Mutating an antibody Fv against the HTH domain of MJ0774

A tyrosine, the only aromatic residue of the site, sits near the end of a helix, between a glutamate and a lysine-bearing loop. It belongs to the target, the ArsR-type helix-turn-helix (HTH) domain of MJ0774, an uncharacterized transcriptional regulator from Methanocaldococcus jannaschii.

Target sequence: LTKIDEKVVKEAMHSLGISVGHQILNHLTPAQSEIVRAMAELGGSATVTQLAEYLKKSPSTIGTHLSDIYEMGYIYKEREGNNVYYKLSKELRDVLIGEDDELEM

Starting antibody Fv: VH: QVQLVQSGAEVKKPGASVKVSCKGSGYTFTDHSMHWVRQAPGQRLEWIGEIFAPIGKTKYNQKFKGRVTLTVDISASTAYMELSSLRSEDTAVYYCARARIVDGGGKLLDIWGQGTLVTVSS VL: DVVMTQSPLSLPVTPGEPASISCRSSQSLVDIDGVTYLNWYLQKPGQSPQLLIYGVSNRASGVPDRFSGSGSGTDFTLKISRVEAEDVGVYYCMQMLHDPYTFGQGTKVEIK

The two are predicted to dock like this:
């Protein structure tokens, strides 16, 4: 493989990630998609409380949808103290946010 | 305890601007929107707008759009309301209030600041 | 803008007697999920507003059970079963469904 082959491979891997991200979005219900897109607008990470406030929906409803999306494997969660943050998978992040926004930080 | 503490009273001339601060403590500032509401002497409460703290997304009562700007400083847990091109009818007490979304109860403003009197006189 | 209309605007009461305040909205306050976005606030003399009732009938923390809310759609009522001296002030209904959020005119409750 040459230097041109490296660029082609990198671009192909990025395009594949975008395609997987779109396939994930196609598997989500409208309610789940709304939540994932809200997570993207919040920077790719959010608590139940933040999503409830942002979407103006009950915390229980938000929590149920997040649990379902988590069980599907499309988001993951991390604990910070008493707070649980739900985070977009890389594939969803790439489609909805773009990788460049995080690299510039 | 959850508190919202506002900046002190202001006296302004017509045409000037005012910036009121609202510092939150005792809760996670970035979990909530902050709303601003005013009350002219002897009048009903009037909603000005809201800002969602983690990303600074705003929504304004159209009556004030173009004259009001809501901002937050997350590191200071402080919200700000700036009102420009002041007139005598802007004389009012200005309140900040924390919003919550609750199951079965919808949206509500549960904690209010002490209020900031802004007097506009020529 | 959704107009919130309170009745009466002035309500002198005798301590120990009931009081009732009406609030009507110019549009339904029920969202597609069945939640009704009607709240009640009390502003005691010289104080900031305080939340009494949210979602029509839910008492906020620390609010005595003599306060109750009811209603549906566009027609709402706040009741105080036995008025006490500390209940004086101006009561406001507020809708938080329709942009911009709006308050009623207020009902001034005072001891006669």

All structures and binding effects here are computed, not measured. Numbering runs sequentially along each chain. Binder residues are marked VH or VL, and unmarked residues belong to the target. Each variant is built from and compared with the reference, the best design so far.

1. Q: What does VH Arg100→Asn, in CDR-H3, do to the starting design? A: The variant outperforms it in silico and becomes the reference. Both side chains only graze Glu53, so the contacts do not explain the gain.

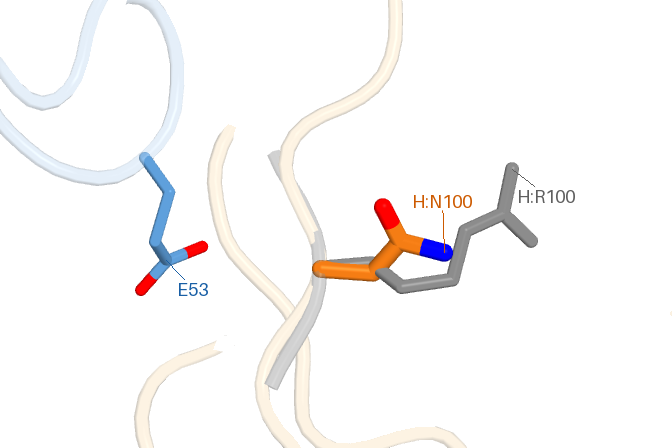
VH Arg100→Asn, with the old side chain in gray, the new one in orange and target Glu53 in blue. Here and below, any dashes link polar atoms that lie close in one sampled model; the discussion ignores those that don't recur across predictions.

2. Q: How does VH Ile55→Val in CDR-H2 fare together with VH Ile101→Ser and VH Lys107→Ile in CDR-H3? A: In silico the combination outperforms the reference by a wide margin, and all three mutations are carried forward. VH Val55 keeps contact with Leu42 but gives up Tyr54. Where VH Ile101 lay against Glu53 and Lys56, serine nestles against Ala52 and Glu53, hydrogen-bonds to the backbone of Ala52 and Lys57, and bonds to Glu53 through its own backbone. VH Ile107 rests against Glu53 and Lys56, replacing a lysine that only brushed Lys56. Elsewhere, VH His32 takes over side-chain bonding and packing with Glu53 from VH Ser33, VH Lys57 gains a salt bridge to Glu41, and the like charges of VH Glu50 and Glu53 are no longer close. Better polar pairing plausibly helps, but no single mutation can take the credit.

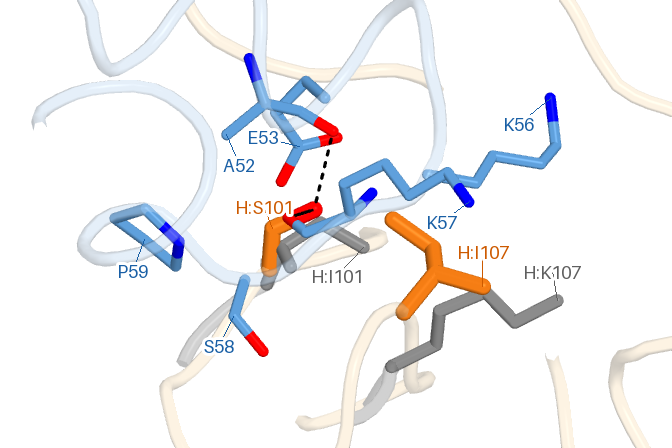
VH Ile101→Ser and VH Lys107→Ile, with target Ala52, Glu53 and Lys56 through Pro59.

3. Q: What follows from VH Ala99→Phe, at the base of CDR-H3? A: The variant underperforms in silico and is dropped. Alanine hardly reaches Glu53, whereas the ring presses against Glu53 and Lys56. Although VH Phe52 and VL Tyr101 also gain contacts, backbone hydrogen bonds vanish from VH Thr30 to Gln50 and from VH Ser33 and VH Asn100 to Glu53. The added bulk may nudge the loops out of position.

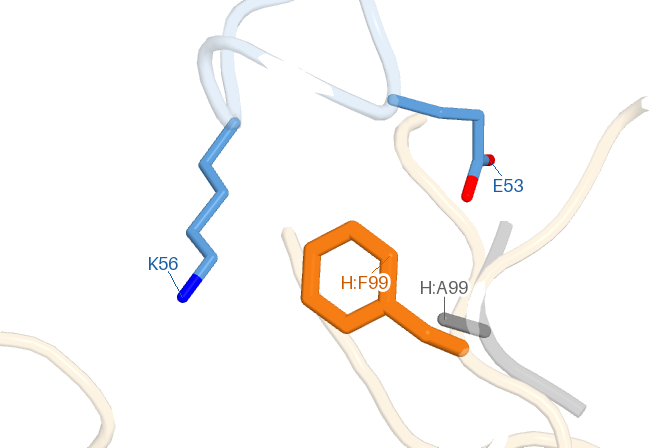
VH Ala99→Phe beside target Glu53 and Lys56.

4. Q: What is the effect of VH Lys57→Phe, in CDR-H2? A: It underperforms severely in silico, so lysine stays. That lysine forms a salt bridge with Glu41 and both lies against and hydrogen-bonds to Tyr54. Phenylalanine offers neither the charge nor the donor, a likely reason for the drop. The variant cannot be placed reliably on the target, so its own contacts are unknown.

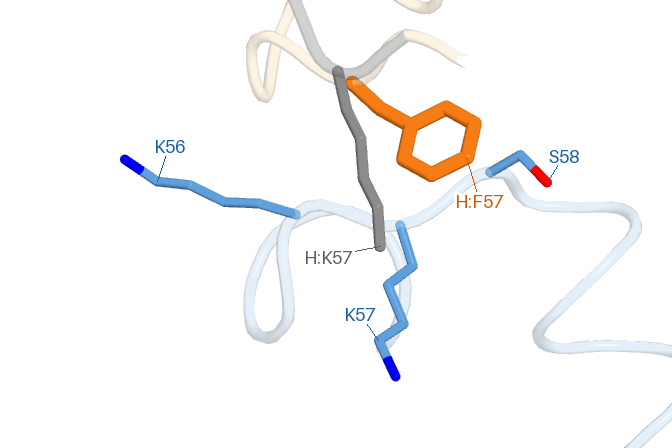
VH Lys57→Phe, with the old binder laid onto the new pose and target Lys56, Lys57 and Ser58 drawn.

5. Q: How does VH Pro54→Leu, in the same loop, compare? A: Leucine outperforms proline in silico and joins the reference. Proline skims Gln50, and leucine skims both Gln50 and Leu42. VH Asp31 now hydrogen-bonds to Gln50 in place of the VH Thr30 backbone, while Glu53 gains packing from VH Phe52 but loses VH Ile107 and its bond to the VH Ser33 backbone. The benefit may be indirect, though this mixed exchange does not clearly explain it.

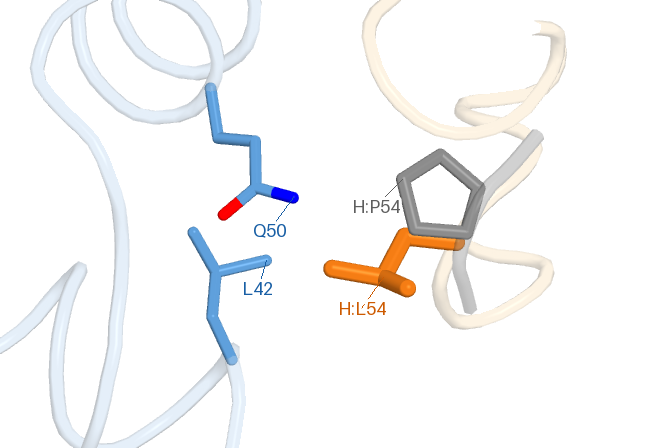
VH Pro54→Leu with target Leu42 and Gln50.

6. Q: What happens with VH Asp31→Ser, in CDR-H1? A: In silico it underperforms, and the reference stands. Aspartate sits against Thr49 and hydrogen-bonds to Gln50, while serine makes only glancing contact with these and Glu53. The shorter, neutral side chain probably reaches the glutamine amide less well.

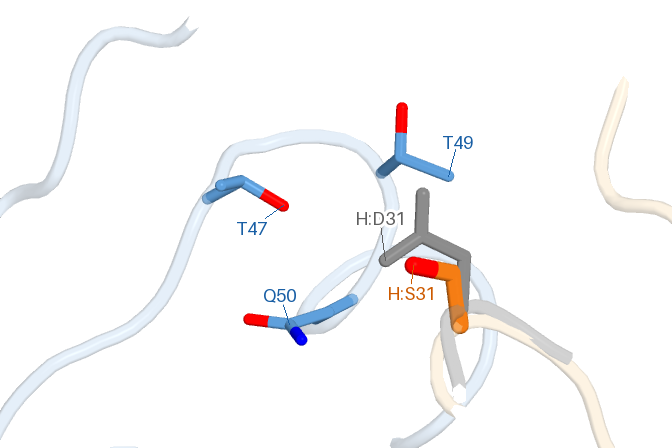
VH Asp31→Ser with target Thr47, Thr49 and Gln50.

7. Q: Where does VH Gly106→Thr, in CDR-H3, leave the design? A: This variant underperforms in silico and is set aside. Glycine scarcely meets Lys56 and Ser58, whereas threonine leans on Lys57. VH Leu54 gains contact with Leu42, and VH Asp103 trades packing with Ser60 for a hydrogen bond to Ser58. However, the salt bridge from VL Asp31 to Lys57 disappears, which may cost more than the new packing returns.

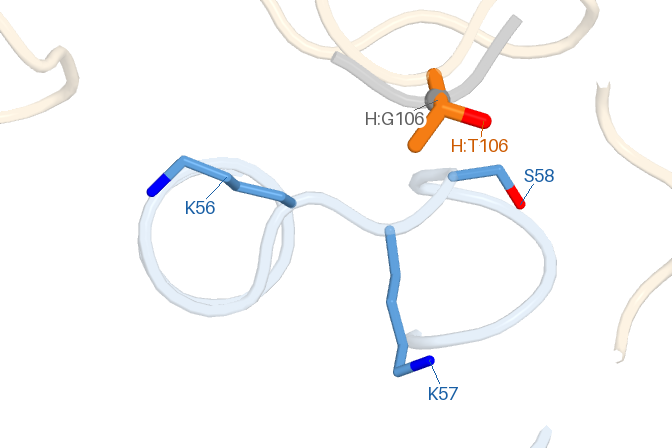
VH Gly106→Thr near target Lys56, Lys57 and Ser58.

8. Q: What comes of VH Ala99→Asn, in CDR-H3? A: Asparagine underperforms alanine in silico and is not kept. It turns a faint contact with Glu53 into a hydrogen bond, and VH Ser33 and VH Asp103 gain bonds too. Yet VH His32 loses its packing with Glu53, VL Tyr101 its packing with Lys56, and VL Asp31 its salt bridge to Lys57. As with phenylalanine, a larger residue here seems to unsettle its neighbours.

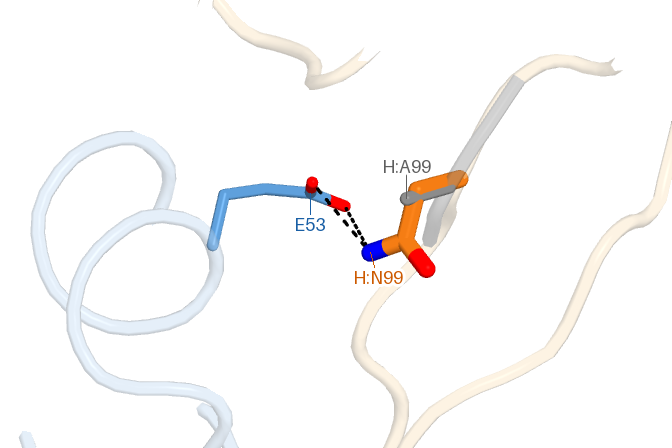
VH Ala99→Asn beside target Glu53.

9. Q: How does the reversal VH Val55→Ile, in CDR-H2, perform? A: It roughly matches the reference in silico, and valine remains. Both residues contact Leu42, and the longer isoleucine also reaches Tyr54. Either branched hydrophobic side chain appears to suit this patch, suggesting that this position contributed little to the gain in variant 2.

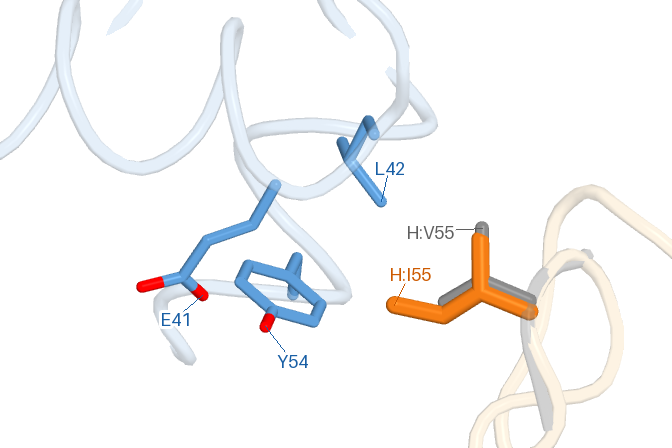
VH Val55→Ile with target Glu41, Leu42 and Tyr54.

10. Q: What about the reversal VH Ser101→Ile, in CDR-H3? A: It underperforms slightly in silico, so serine stays. Isoleucine keeps the backbone bond to Glu53 and extends its packing to Lys56 and Lys57, but has no hydroxyl for the Ala52 backbone. Despite some gains elsewhere, VH His32 lets go of Glu53 and VL Asp31 loses its salt bridge to Lys57. The new contacts may nearly offset these polar losses.

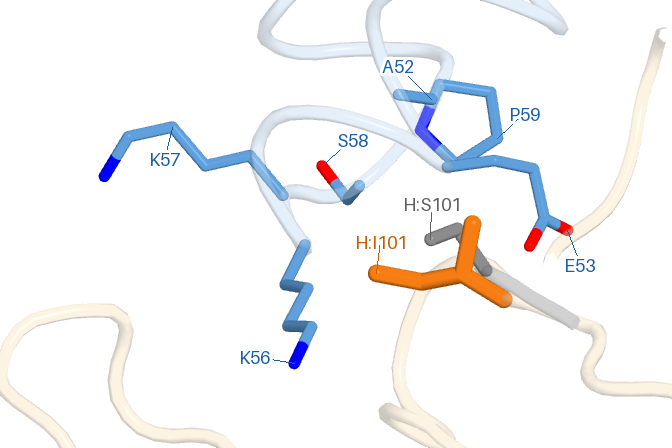
VH Ser101→Ile with target Ala52, Glu53 and Lys56 through Pro59.

11. Q: What results from VH Thr30→Tyr in CDR-H1, with VH Ala99→Ser and VH Ser101→Asn in CDR-H3? A: The set underperforms heavily in silico and is discarded. VH Tyr30, like threonine, only brushes Gln50. VH Ser99 adds a hydrogen bond to Glu53, and VH Asn101 retains serine's hydrogen bonds while shifting its packing from Glu53 to Lys56. VH His32 loses its hold on Glu53, and VH Asp103 swaps a side-chain bond to Ser60 for one to Ser58. These losses may matter, but the blame cannot be assigned to any one mutation.

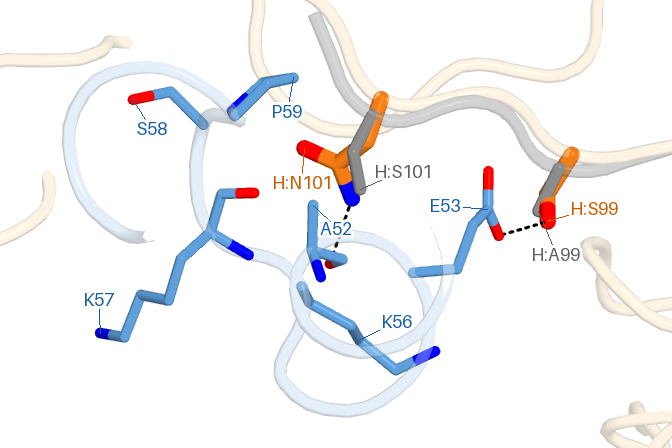
VH Ser101→Asn and VH Ala99→Ser, with target Ala52, Glu53 and Lys56 through Pro59.

12. Q: How do VH Asn100→Gln, VH Ser101→Tyr and VH Val102→Trp fare together in CDR-H3? A: They come out about level in silico, leaving the reference unchanged. VH Gln100 still only grazes Glu53, and VH Trp102 finds no steady contact where valine skimmed Ser58 and Pro59. VH Tyr101 leaves Ala52 and lies along Lys56 through Pro59, keeping the backbone bond to Glu53. That broad contact may compensate for hydrogen bonds lost from VH His32 to Glu53 and from VH Asp103 to Ser60.

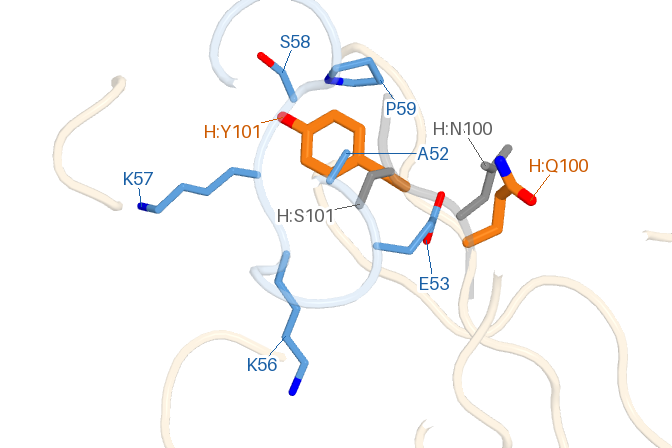
VH Ser101→Tyr and VH Asn100→Gln, with target Ala52, Glu53 and Lys56 through Pro59.

13. Q: What is the joint effect of VH Asp31→Met in CDR-H1, VH Asp103→Val in CDR-H3 and VL Asp33→Gln in CDR-L1? A: In silico the variant underperforms by a large margin, and none is kept. In the reference these aspartates respectively hydrogen-bond to Gln50, hydrogen-bond to Ser60 and form a salt bridge with Lys57. No trustworthy arrangement emerges for the variant. Removing the carboxylates probably strips away polar anchors, though their separate shares are unknown.

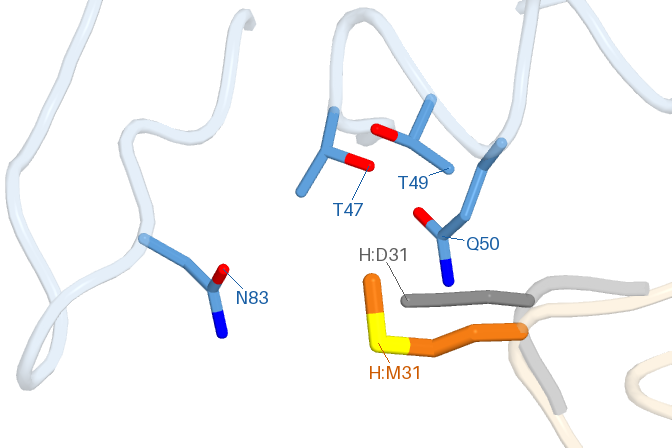
VH Asp31→Met with target Thr47, Thr49, Gln50 and Asn83.

14. Q: What does VH Asp103→Glu do in CDR-H3? A: Glutamate underperforms in silico, so aspartate is retained. The charge and the hydrogen bonds to the side chain and backbone of Ser60 survive, but close packing against that serine is lost, while VH Ile107 gains contact with Glu53. The extra methylene may fit less snugly at the start of this helix.

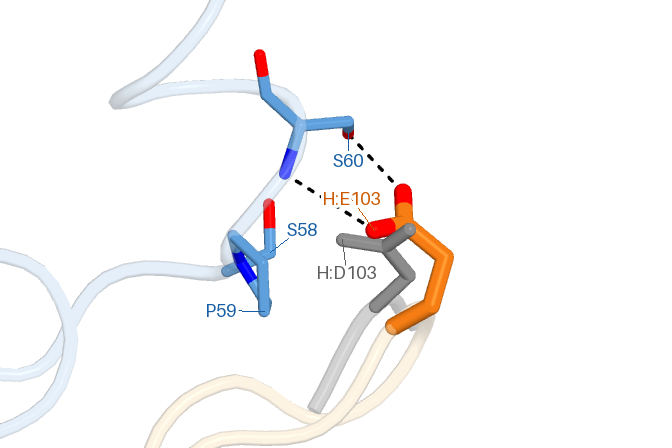
VH Asp103→Glu with target Ser58, Pro59 and Ser60.

The best design overall is variant 5, which far outperforms the start in silico and has a confidently predicted interface. It carries VH Pro54→Leu, VH Ile55→Val, VH Arg100→Asn, VH Ile101→Ser and VH Lys107→Ile.

Final sequence: VH: QVQLVQSGAEVKKPGASVKVSCKGSGYTFTDHSMHWVRQAPGQRLEWIGEIFALVGKTKYNQKFKGRVTLTVDISASTAYMELSSLRSEDTAVYYCARANSVDGGGILLDIWGQGTLVTVSS VL: DVVMTQSPLSLPVTPGEPASISCRSSQSLVDIDGVTYLNWYLQKPGQSPQLLIYGVSNRASGVPDRFSGSGSGTDFTLKISRVEAEDVGVYYCMQMLHDPYTFGQGTKVEIK

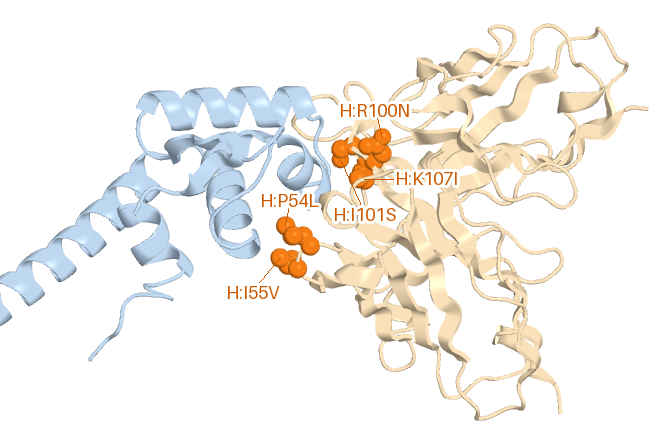
The whole final complex, with the target in pale blue, the binder in pale orange and side chains that differ from the start as orange spheres.

The predictions favor a hydrophobic patch flanked by well-matched polar groups. VH Phe52 covers Leu42, Gln50, Glu53 and Tyr54, with valine or isoleucine at VH 55 beside Leu42. Around them, the favored residues are lysine at VH 57 for Glu41 and Tyr54, aspartate at VH 31 for Gln50, and aspartate rather than glutamate at VH 103 for Ser60. VH His32 and VH Ser101 engage Glu53, although VH 101 can accommodate larger residues at little predicted cost. In the modelled complex, Lys56 meets VH Glu50, VH Ile107 and VL Tyr101, while Lys57 pairs with VL Asp31 and VL Asp33. Leucine at VH 54 and asparagine at VH 100 are favored despite little direct contact. The predictions argue against enlarging VH Ala99, putting threonine at VH 106, or exchanging the charged anchors for neutral side chains.